Substitutions in a minibinder against protein obstructor-E-like

The target is protein obstructor-E-like from Ditrysia, or possibly one domain of it.

Target sequence: MLCPDGLHFNPNAQFPAYACGYPQDVPCLGRGVSQPANPTAECAHQYGYFTSPAADPNDCGHYRICNAGRAIEMFCPTGLAFNPVTAQCDWPELVPTCNVETYLGQQCPPAALDQSGNPIVTNFKYEGDCYAFYSCMNGHARILSCDRGLAFDPVTSRCEDADRVQCDAKSVDKYI

Starting binder sequence: REYERLYRFLVRQFLKRYGLEDVDYYEYAYEDENGYNINLYVIVKDGDKKYLVQIRIRLSPWQ

The predicted pose of the binder on its target:
């Protein structure tokens, strides 16, 4: 029993799930032997999720999927970074090789606690979308979205009724 | 949960980036100890060939 190059046998797989999975998804205990590496010019293994050698070093969201030895260049959704340990798009601060400030374009205040011992959260305008904002906590930025019907108001640094917010950026979707 | 409000934002941005707003896709989302996980299954084109790819997203809470 051999899984394709880049995939490992998942002993917990149950019909109708495919028994071969990415290494990041398969339990270490009971992993089966894969076929030998069968590289192509673009892919070290026939299947898998990898960092892309074509990526700009500051673009933490650019990764490569290999499917049957063919490379497909992919990007994480805005504000997320590719984590090669998990083969997932994660928050940038969870990706050790990602320079979060450079990638997101937002510097955060140093980590701080309020008088109750809770982390201080500060929010900043995100120029790419009126319905999203940067949220900084513990020195790390994330791009978050306002609740339905709200838009980020840079005067109050909060999401407010969208009818009352003057939007000066192109919106991705004003009805999210 | 905050995950669901972000879910719609992220998926719509991804669909617009790849021109998939009018194309069928399948999504499978679940929550585990690591956070909210979304897998999108979409067909992407690379030249004349089509590939079914899985886009993997994890949204974990602040620590």
């Amino acid at each position: 029993m051999l899984c394709p190059d880049g995939l490992h046998f998942n002993p917990n797989a149950q019909f109708p799930a495919y028994a071969c999975g990415y290494p990041q998804d398969v339990p270490c205990l009971g992993r089966g032997v894969s076929q030998p590496a069968n590289p192509t010019a673009e892919c070290a293994h026939q299947y898998g999720y990898f960092t892309s050698p074509a990526a700009d070093p500051n673009d933490c969201g650019h990764y490569r999927i290999c499917n049957a030895g063919r490379a497909i260049e992919m990007f994480c959704p805005t504000g997320l970074a590719f984590n090669p340990v998990t083969a997932q798009c994660d928050w940038p601060e969870l990706v050790p090789t990602c320079n979060v400030e450079t990638y997101l374009g937002q510097q955060c205040p140093p980590a701080a606690l309020d008088q109750s011992g809770n982390p201080i959260v500060t929010n900043f305008k995100y120029e790419g979308d009126c319905y999203a904002f940067y949220s900084c906590m513990n020195g790390h930025a994330r791009i978050l979205s306002c609740d339905r019907g709200l838009a980020f108001d840079p005067v109050t640094s909060r999401c407010e009724d969208a009818d009352r917010v003057q939007c000066d950026a192109k919106s991705v979707d004003k009805y999210i | 949960r905050e995950y669901e409000r972000l879910y719609r934002f992220l998926v719509r941005q991804f669909l617009k980036r790849y021109g998939l707003e009018d194309v069928d896709y399948y999504e499978y989302a679940y929550e585990d100890e690591n956070g909210y996980n979304i897998n999108l299954y979409v067909i992407v084109k690379d030249g004349d060939k089509k590939y079914l790819v899985q886009i993997r997203i994890r949204l974990s809470p602040w620590q």

Every structure and binding outcome here comes from prediction, and none has been measured.

1. Would the R58T candidate bind the target less well than the running best, the starting design? Yes, far less well, by prediction. On the binder's third strand, R58 lies against target Q88, forms a salt bridge with D90 and hydrogen-bonds backbone to backbone with C89. The candidate cannot be placed reliably on the target. Threonine suits a strand, so the likelier problem is the loss of arginine's reach and charge.

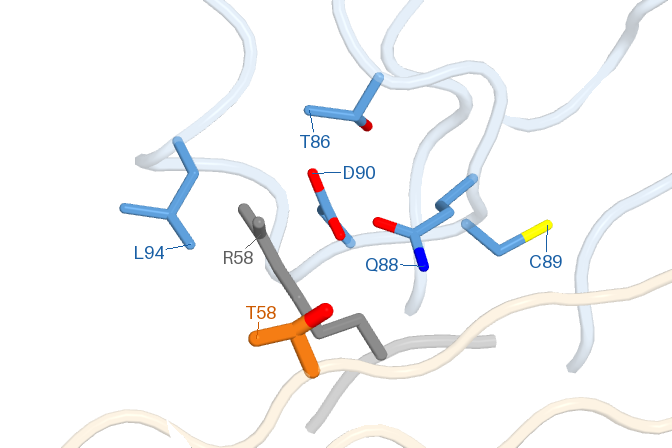
R58T is overlaid on the earlier design's pose near target Q88, C89 and D90, with the old side chain gray, the new one orange and target residues blue. Each close-up shows one of several predicted models, with close polar atoms joined by dashes; the discussion ignores those that don't recur across predictions.

2. How does the candidate with R17K and R56P stack up against the running best? Its predicted binding is weaker. In the binder's helix, R17 rests on target F75, whereas lysine finds no lasting partner. On the third strand, proline keeps R56's contacts with target Y49, Q88 and C89 but loses the salt bridge to D25 and the hydrogen bond to A87's backbone. Either substitution could be responsible.

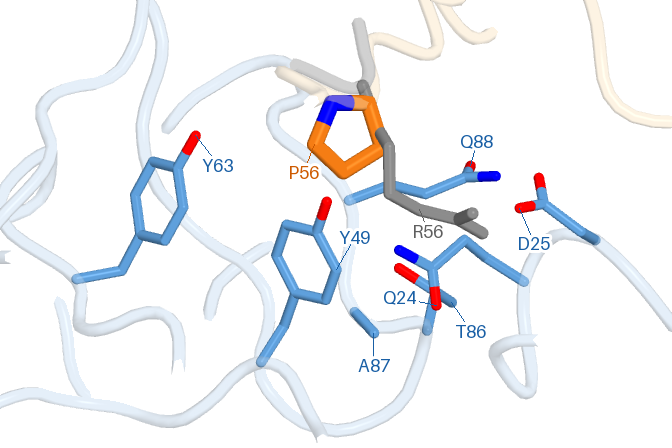
R56P is shown with target D25, Y49, A87 and Q88.

3. True or false: with V44Q, the binder no longer binds as well as the running best. True, it is predicted to bind less well. V44, on the binder's second strand, only grazes target I72, and glutamine makes no consistent contact. So small a change explains little, though valine's stronger preference for strands may matter.

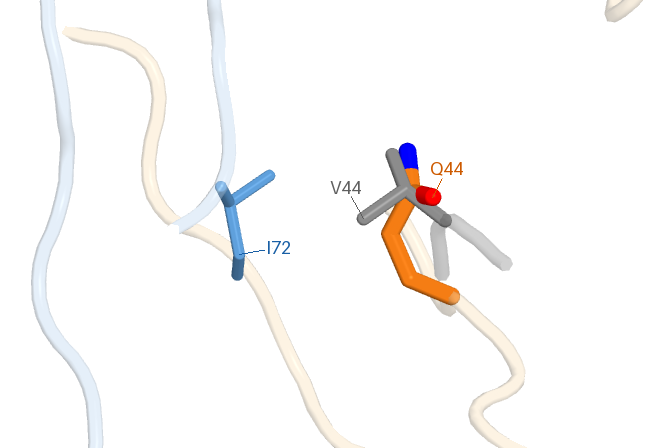
V44Q is shown beside target I72.

4. Would the R5A candidate bind less well than the running best? No, it is expected to bind about as well. Alanine in the binder's helix gives up a salt bridge to target D147 but still touches that residue, and its backbone hydrogen-bonds to target S145. The salt bridge therefore seems dispensable. The starting design remains the running best.

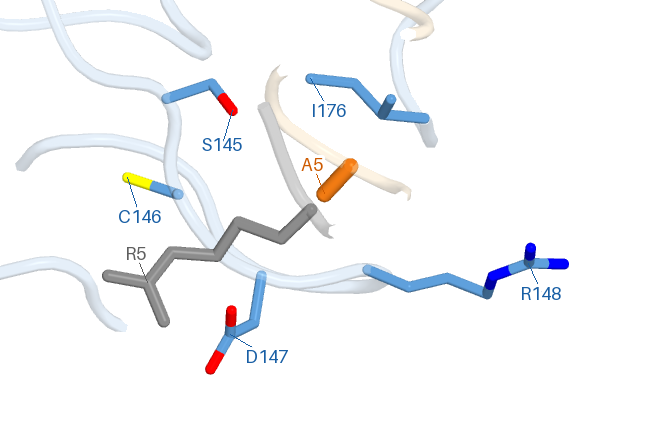
R5A is shown with target S145, D147 and R148.

5. How does the candidate with Y18H and W62P compare with the running best? It comes out ahead in predicted binding, and both substitutions are carried forward. In the helix, histidine keeps tyrosine's contact with target M74 and its hydrogen bond to the F75 backbone, and the smaller ring also nestles against F75. Neighboring binder R17 gains a salt bridge to target D59 and a hydrogen bond to the C76 backbone. In the binder's tail, proline gives up tryptophan's contacts with target S135, M137, H140 and R142, suggesting that this patch is not essential. Neither substitution can be credited alone.

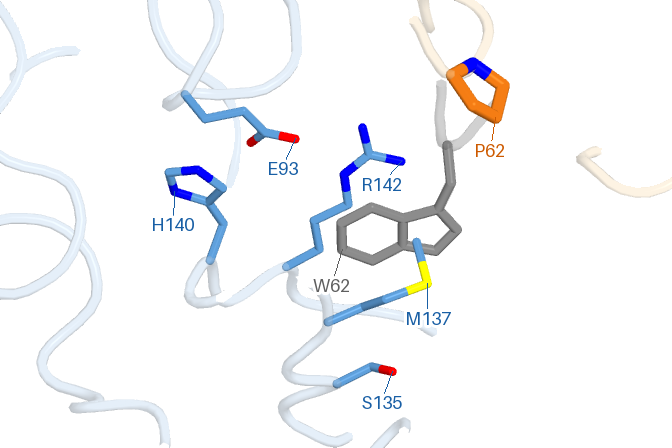
W62P is shown with target S135, M137, H140 and R142.

6. True or false: with Q54R and R56P, the binder falls short of the new running best. True, its computed binding is far weaker. Proline again removes binder R56's links to target D25 and A87, while the new R54 takes over the salt bridge to D25. Supplying the charge from elsewhere on the strand apparently cannot replace what R56 does.

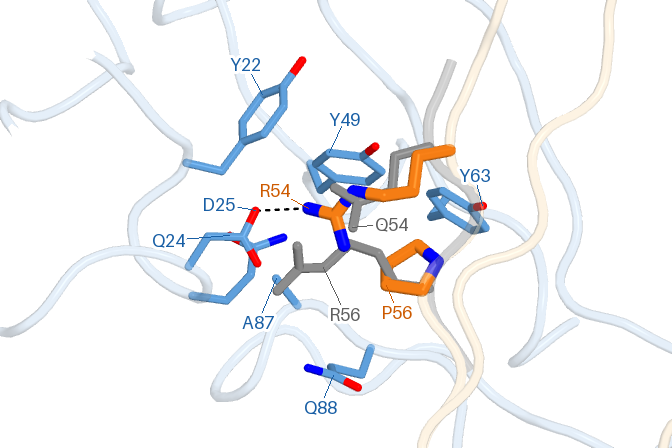
Q54R and R56P are shown with target D25, Y49, A87 and Q88.

7. Would the candidate with V44Q and R56P bind less well than the running best? Yes, it is predicted to bind much less well. In the running best, binder V44 sits against target I72, and binder R56 reaches target D25, Y49, A87 and Q88. No dependable bound arrangement emerges with both replaced, perhaps because separate parts of the interface weaken at once.

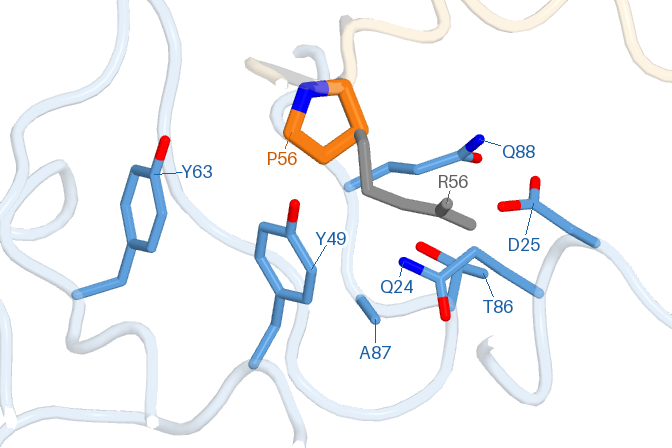
R56P is shown near target D25, Y49, Y63 and A87.

8. Where does the candidate with R56P and S60K stand against the running best? It is far behind in modelled binding. Proline again drops the links to target D25 and A87. In the loop after the third strand, lysine keeps serine's backbone hydrogen bond to target W91 but loses its bonds to D90, and binder L59 slips off target L80. The share of each substitution is unclear.

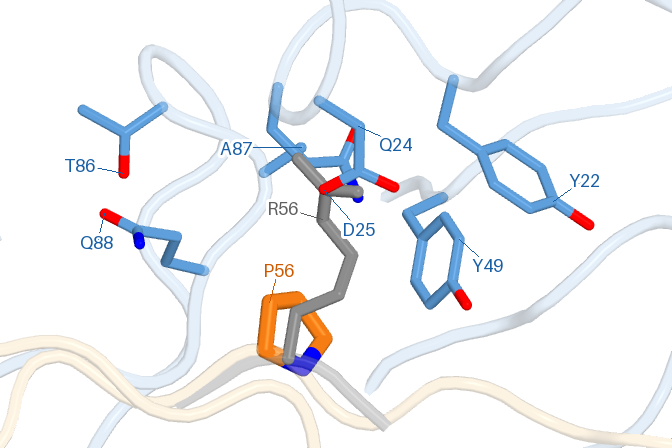
R56P is shown among target Y22, D25, Y49 and Q88.

9. True or false: with R12P and I55K, the binder no longer matches the running best. True, predicted binding falls sharply. Binder R12 only brushes target V172, while binder I55 lies against target M74, and the candidate has no trustworthy placement. Proline may disrupt the helix, lysine may force a charge against a nonpolar surface, or both.

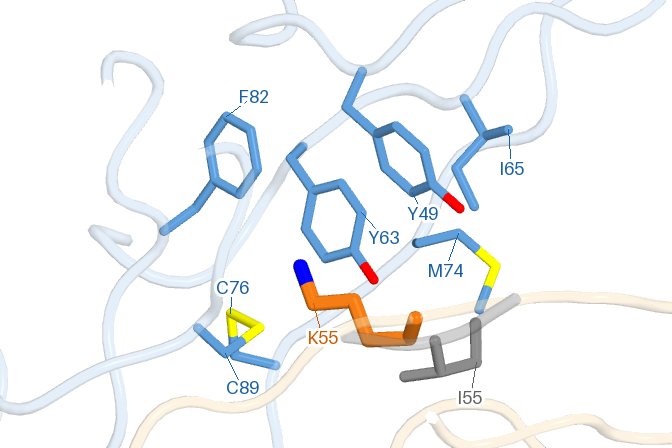
I55K is overlaid on the earlier design's pose near target Y63, I65 and M74.

10. Would the candidate with Q54R alone bind less well than the running best? Yes, less well, according to the prediction. Arginine keeps glutamine's backbone hydrogen bond to target Y49 and adds a salt bridge to D25, so the contacts do not explain the decline. It may compete with binder R56 for the same carboxylate. The larger drop in candidate 6 suggests that R56P carries a cost of its own.

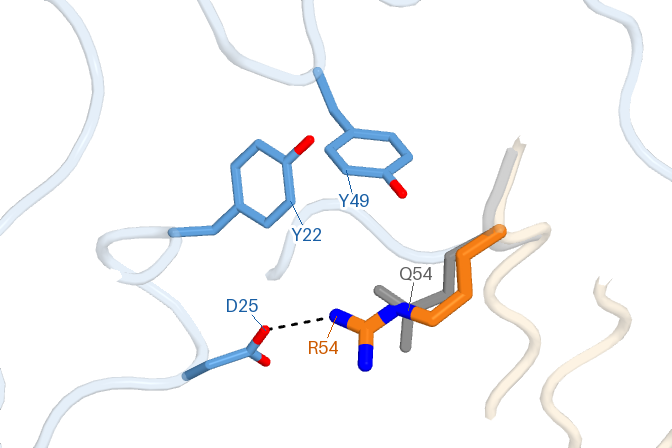
Q54R is shown with target Y22, D25 and Y49.

11. How does the candidate with R5S and R56P stack up against the running best? It trails by a wide margin in predicted binding. Serine loses the salt bridge to target D147 and makes a backbone hydrogen bond to S145, while proline again forfeits target D25 and A87. Since candidate 4 tolerates the loss of binder R5, proline is the likelier cause.

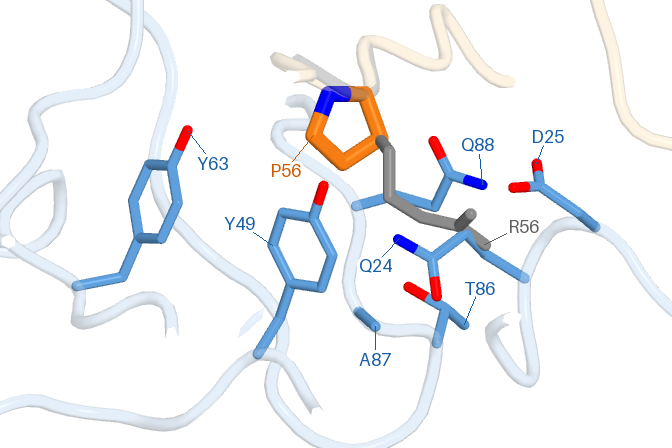
R56P is shown beside target Q24, D25, Y49 and A87.

12. True or false: with L59N, the binder no longer binds as well as the running best. True, it is expected to bind far less well. At the end of the binder's third strand, L59 fits against target L80 and W91. The candidate yields no reliable complex, plausibly because asparagine's polar amide is a poor partner for those hydrophobic side chains.

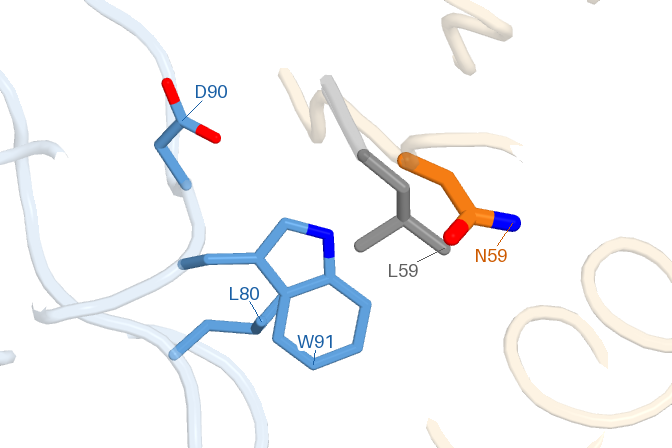
L59N is shown with target L80, D90 and W91.

13. Would the L59V candidate bind less well than the running best? Yes, its modelled binding is much weaker. Valine still touches target W91 but no longer reaches L80. Being hydrophobic is apparently not enough here, and the site seems to need leucine's length or shape as well.

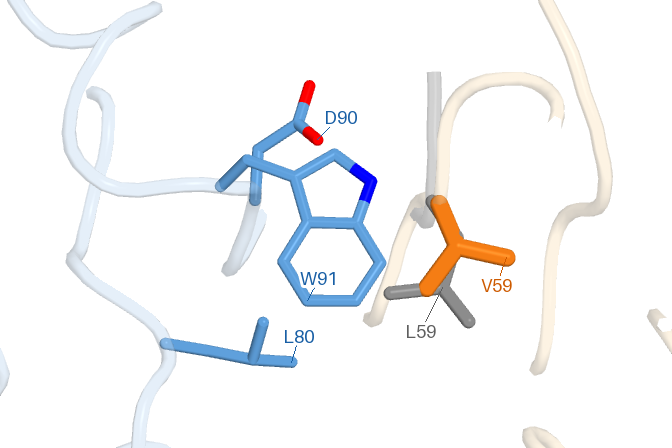
L59V is shown beside target L80, D90 and W91.

14. How does the R5G candidate fare against the running best? It is roughly level in predicted binding and is not kept. Glycine loses arginine's contacts with target D147 and Y175, while the backbones of binder G5 and L6 gain hydrogen bonds to target S145. These may offset the loss, or arginine may contribute little to begin with.

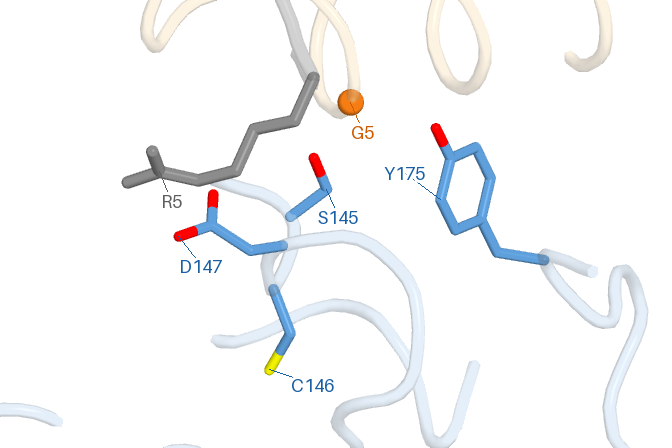
R5G is shown with target S145, D147 and Y175.

15. True or false: with R5A added to Y18H and W62P, the binder falls short of the running best. False, it is predicted to bind better, and it becomes the running best. Alanine stays against target D147 without the salt bridge or the backbone hydrogen bond to Y175, and binder R12 now leans on target Y175. Alanine favors helices far more than glycine does, which may help. The contacts do not clearly explain why the same substitution makes little difference in candidate 4.

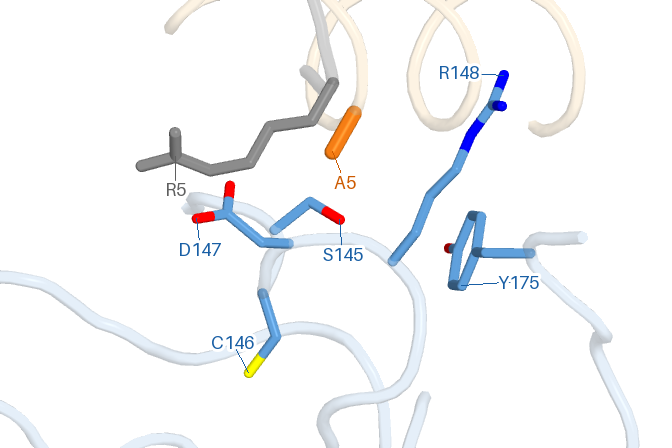
R5A is shown with target S145, D147, R148 and Y175.

16. Would the S60K candidate bind less well than this running best? Yes, its computed binding is far weaker. Binder S60 hydrogen-bonds to target D90 through its hydroxyl, and to D90 and W91 through its backbone. With lysine, the binder's position on the target is uncertain. A positive charge might seem suited to aspartate, but the long side chain probably cannot reproduce serine's close fit.

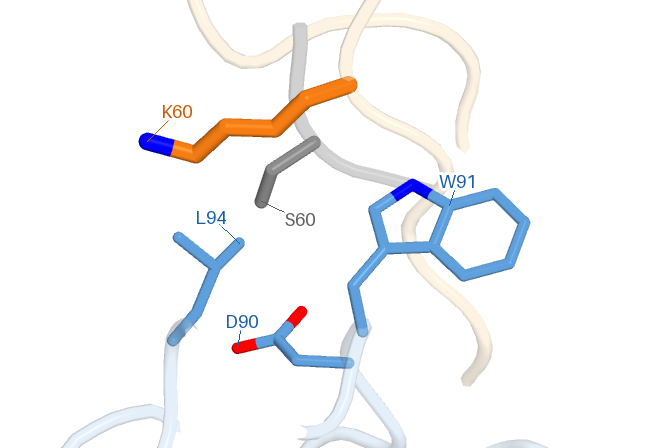
S60K is shown with target D90, W91 and L94.

17. How does the I55V candidate compare with the running best? It is about even in predicted binding, so isoleucine stays. Binder I55 presses against target M74, whereas the shorter valine only skims M74 and Y63. Both side chains are nonpolar and suit a strand, which may be enough here.

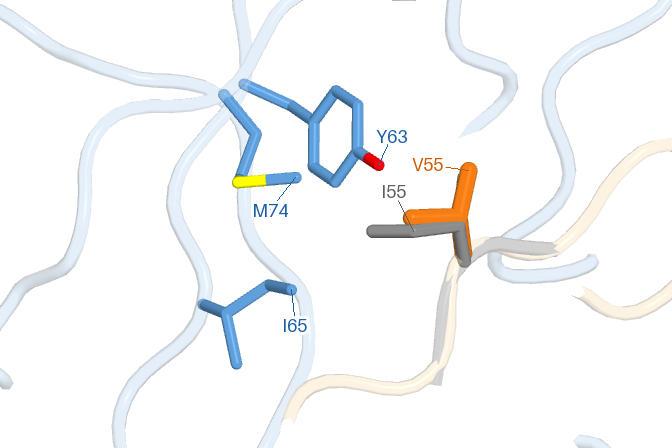
I55V is shown with target Y63, I65 and M74.

The best design overall is candidate 15, which carries R5A, Y18H and W62P. It is predicted to bind better than the starting design, and its interface is modelled with confidence.

Final binder sequence: REYEALYRFLVRQFLKRHGLEDVDYYEYAYEDENGYNINLYVIVKDGDKKYLVQIRIRLSPPQ

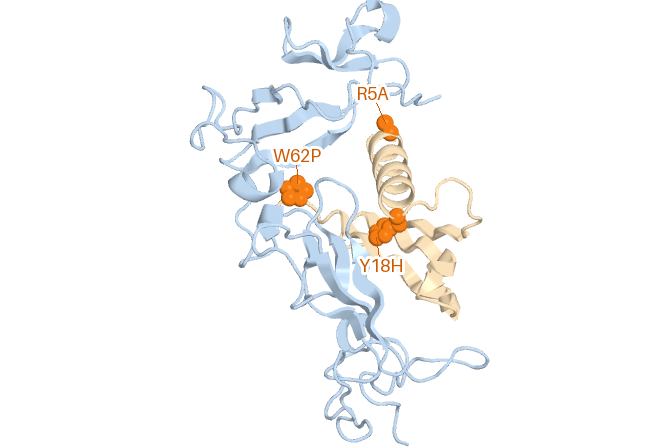
The final complex is shown with the target pale blue, the binder pale orange and the side chains from R5A, Y18H and W62P as orange spheres.

What does this target want from a binder? The predictions favor a strand that hydrogen-bonds to the backbone of target C89, with arginines at binder positions 56 and 58 facing target D25 and D90. They favor leucine at binder position 59, spanning target L80 and W91, and a small hydrogen-bonding serine at position 60. Nonpolar, strand-forming residues suit binder positions 44 and 55, with valine at the former and isoleucine or valine at the latter.

On the binder's helix, the predictions favor alanine at position 5 and histidine at 18, beside target M74 and F75, though the histidine is tested only together with proline at 62. Binder L6, F9, L10 and F14 supply hydrophobic contacts in the model, but no candidate probes them. The predictions argue against proline at binder position 56, threonine at 58, a shorter or polar residue at 59, glutamine at 44, and added positive charge at 54 or 60, even with an acidic target residue nearby.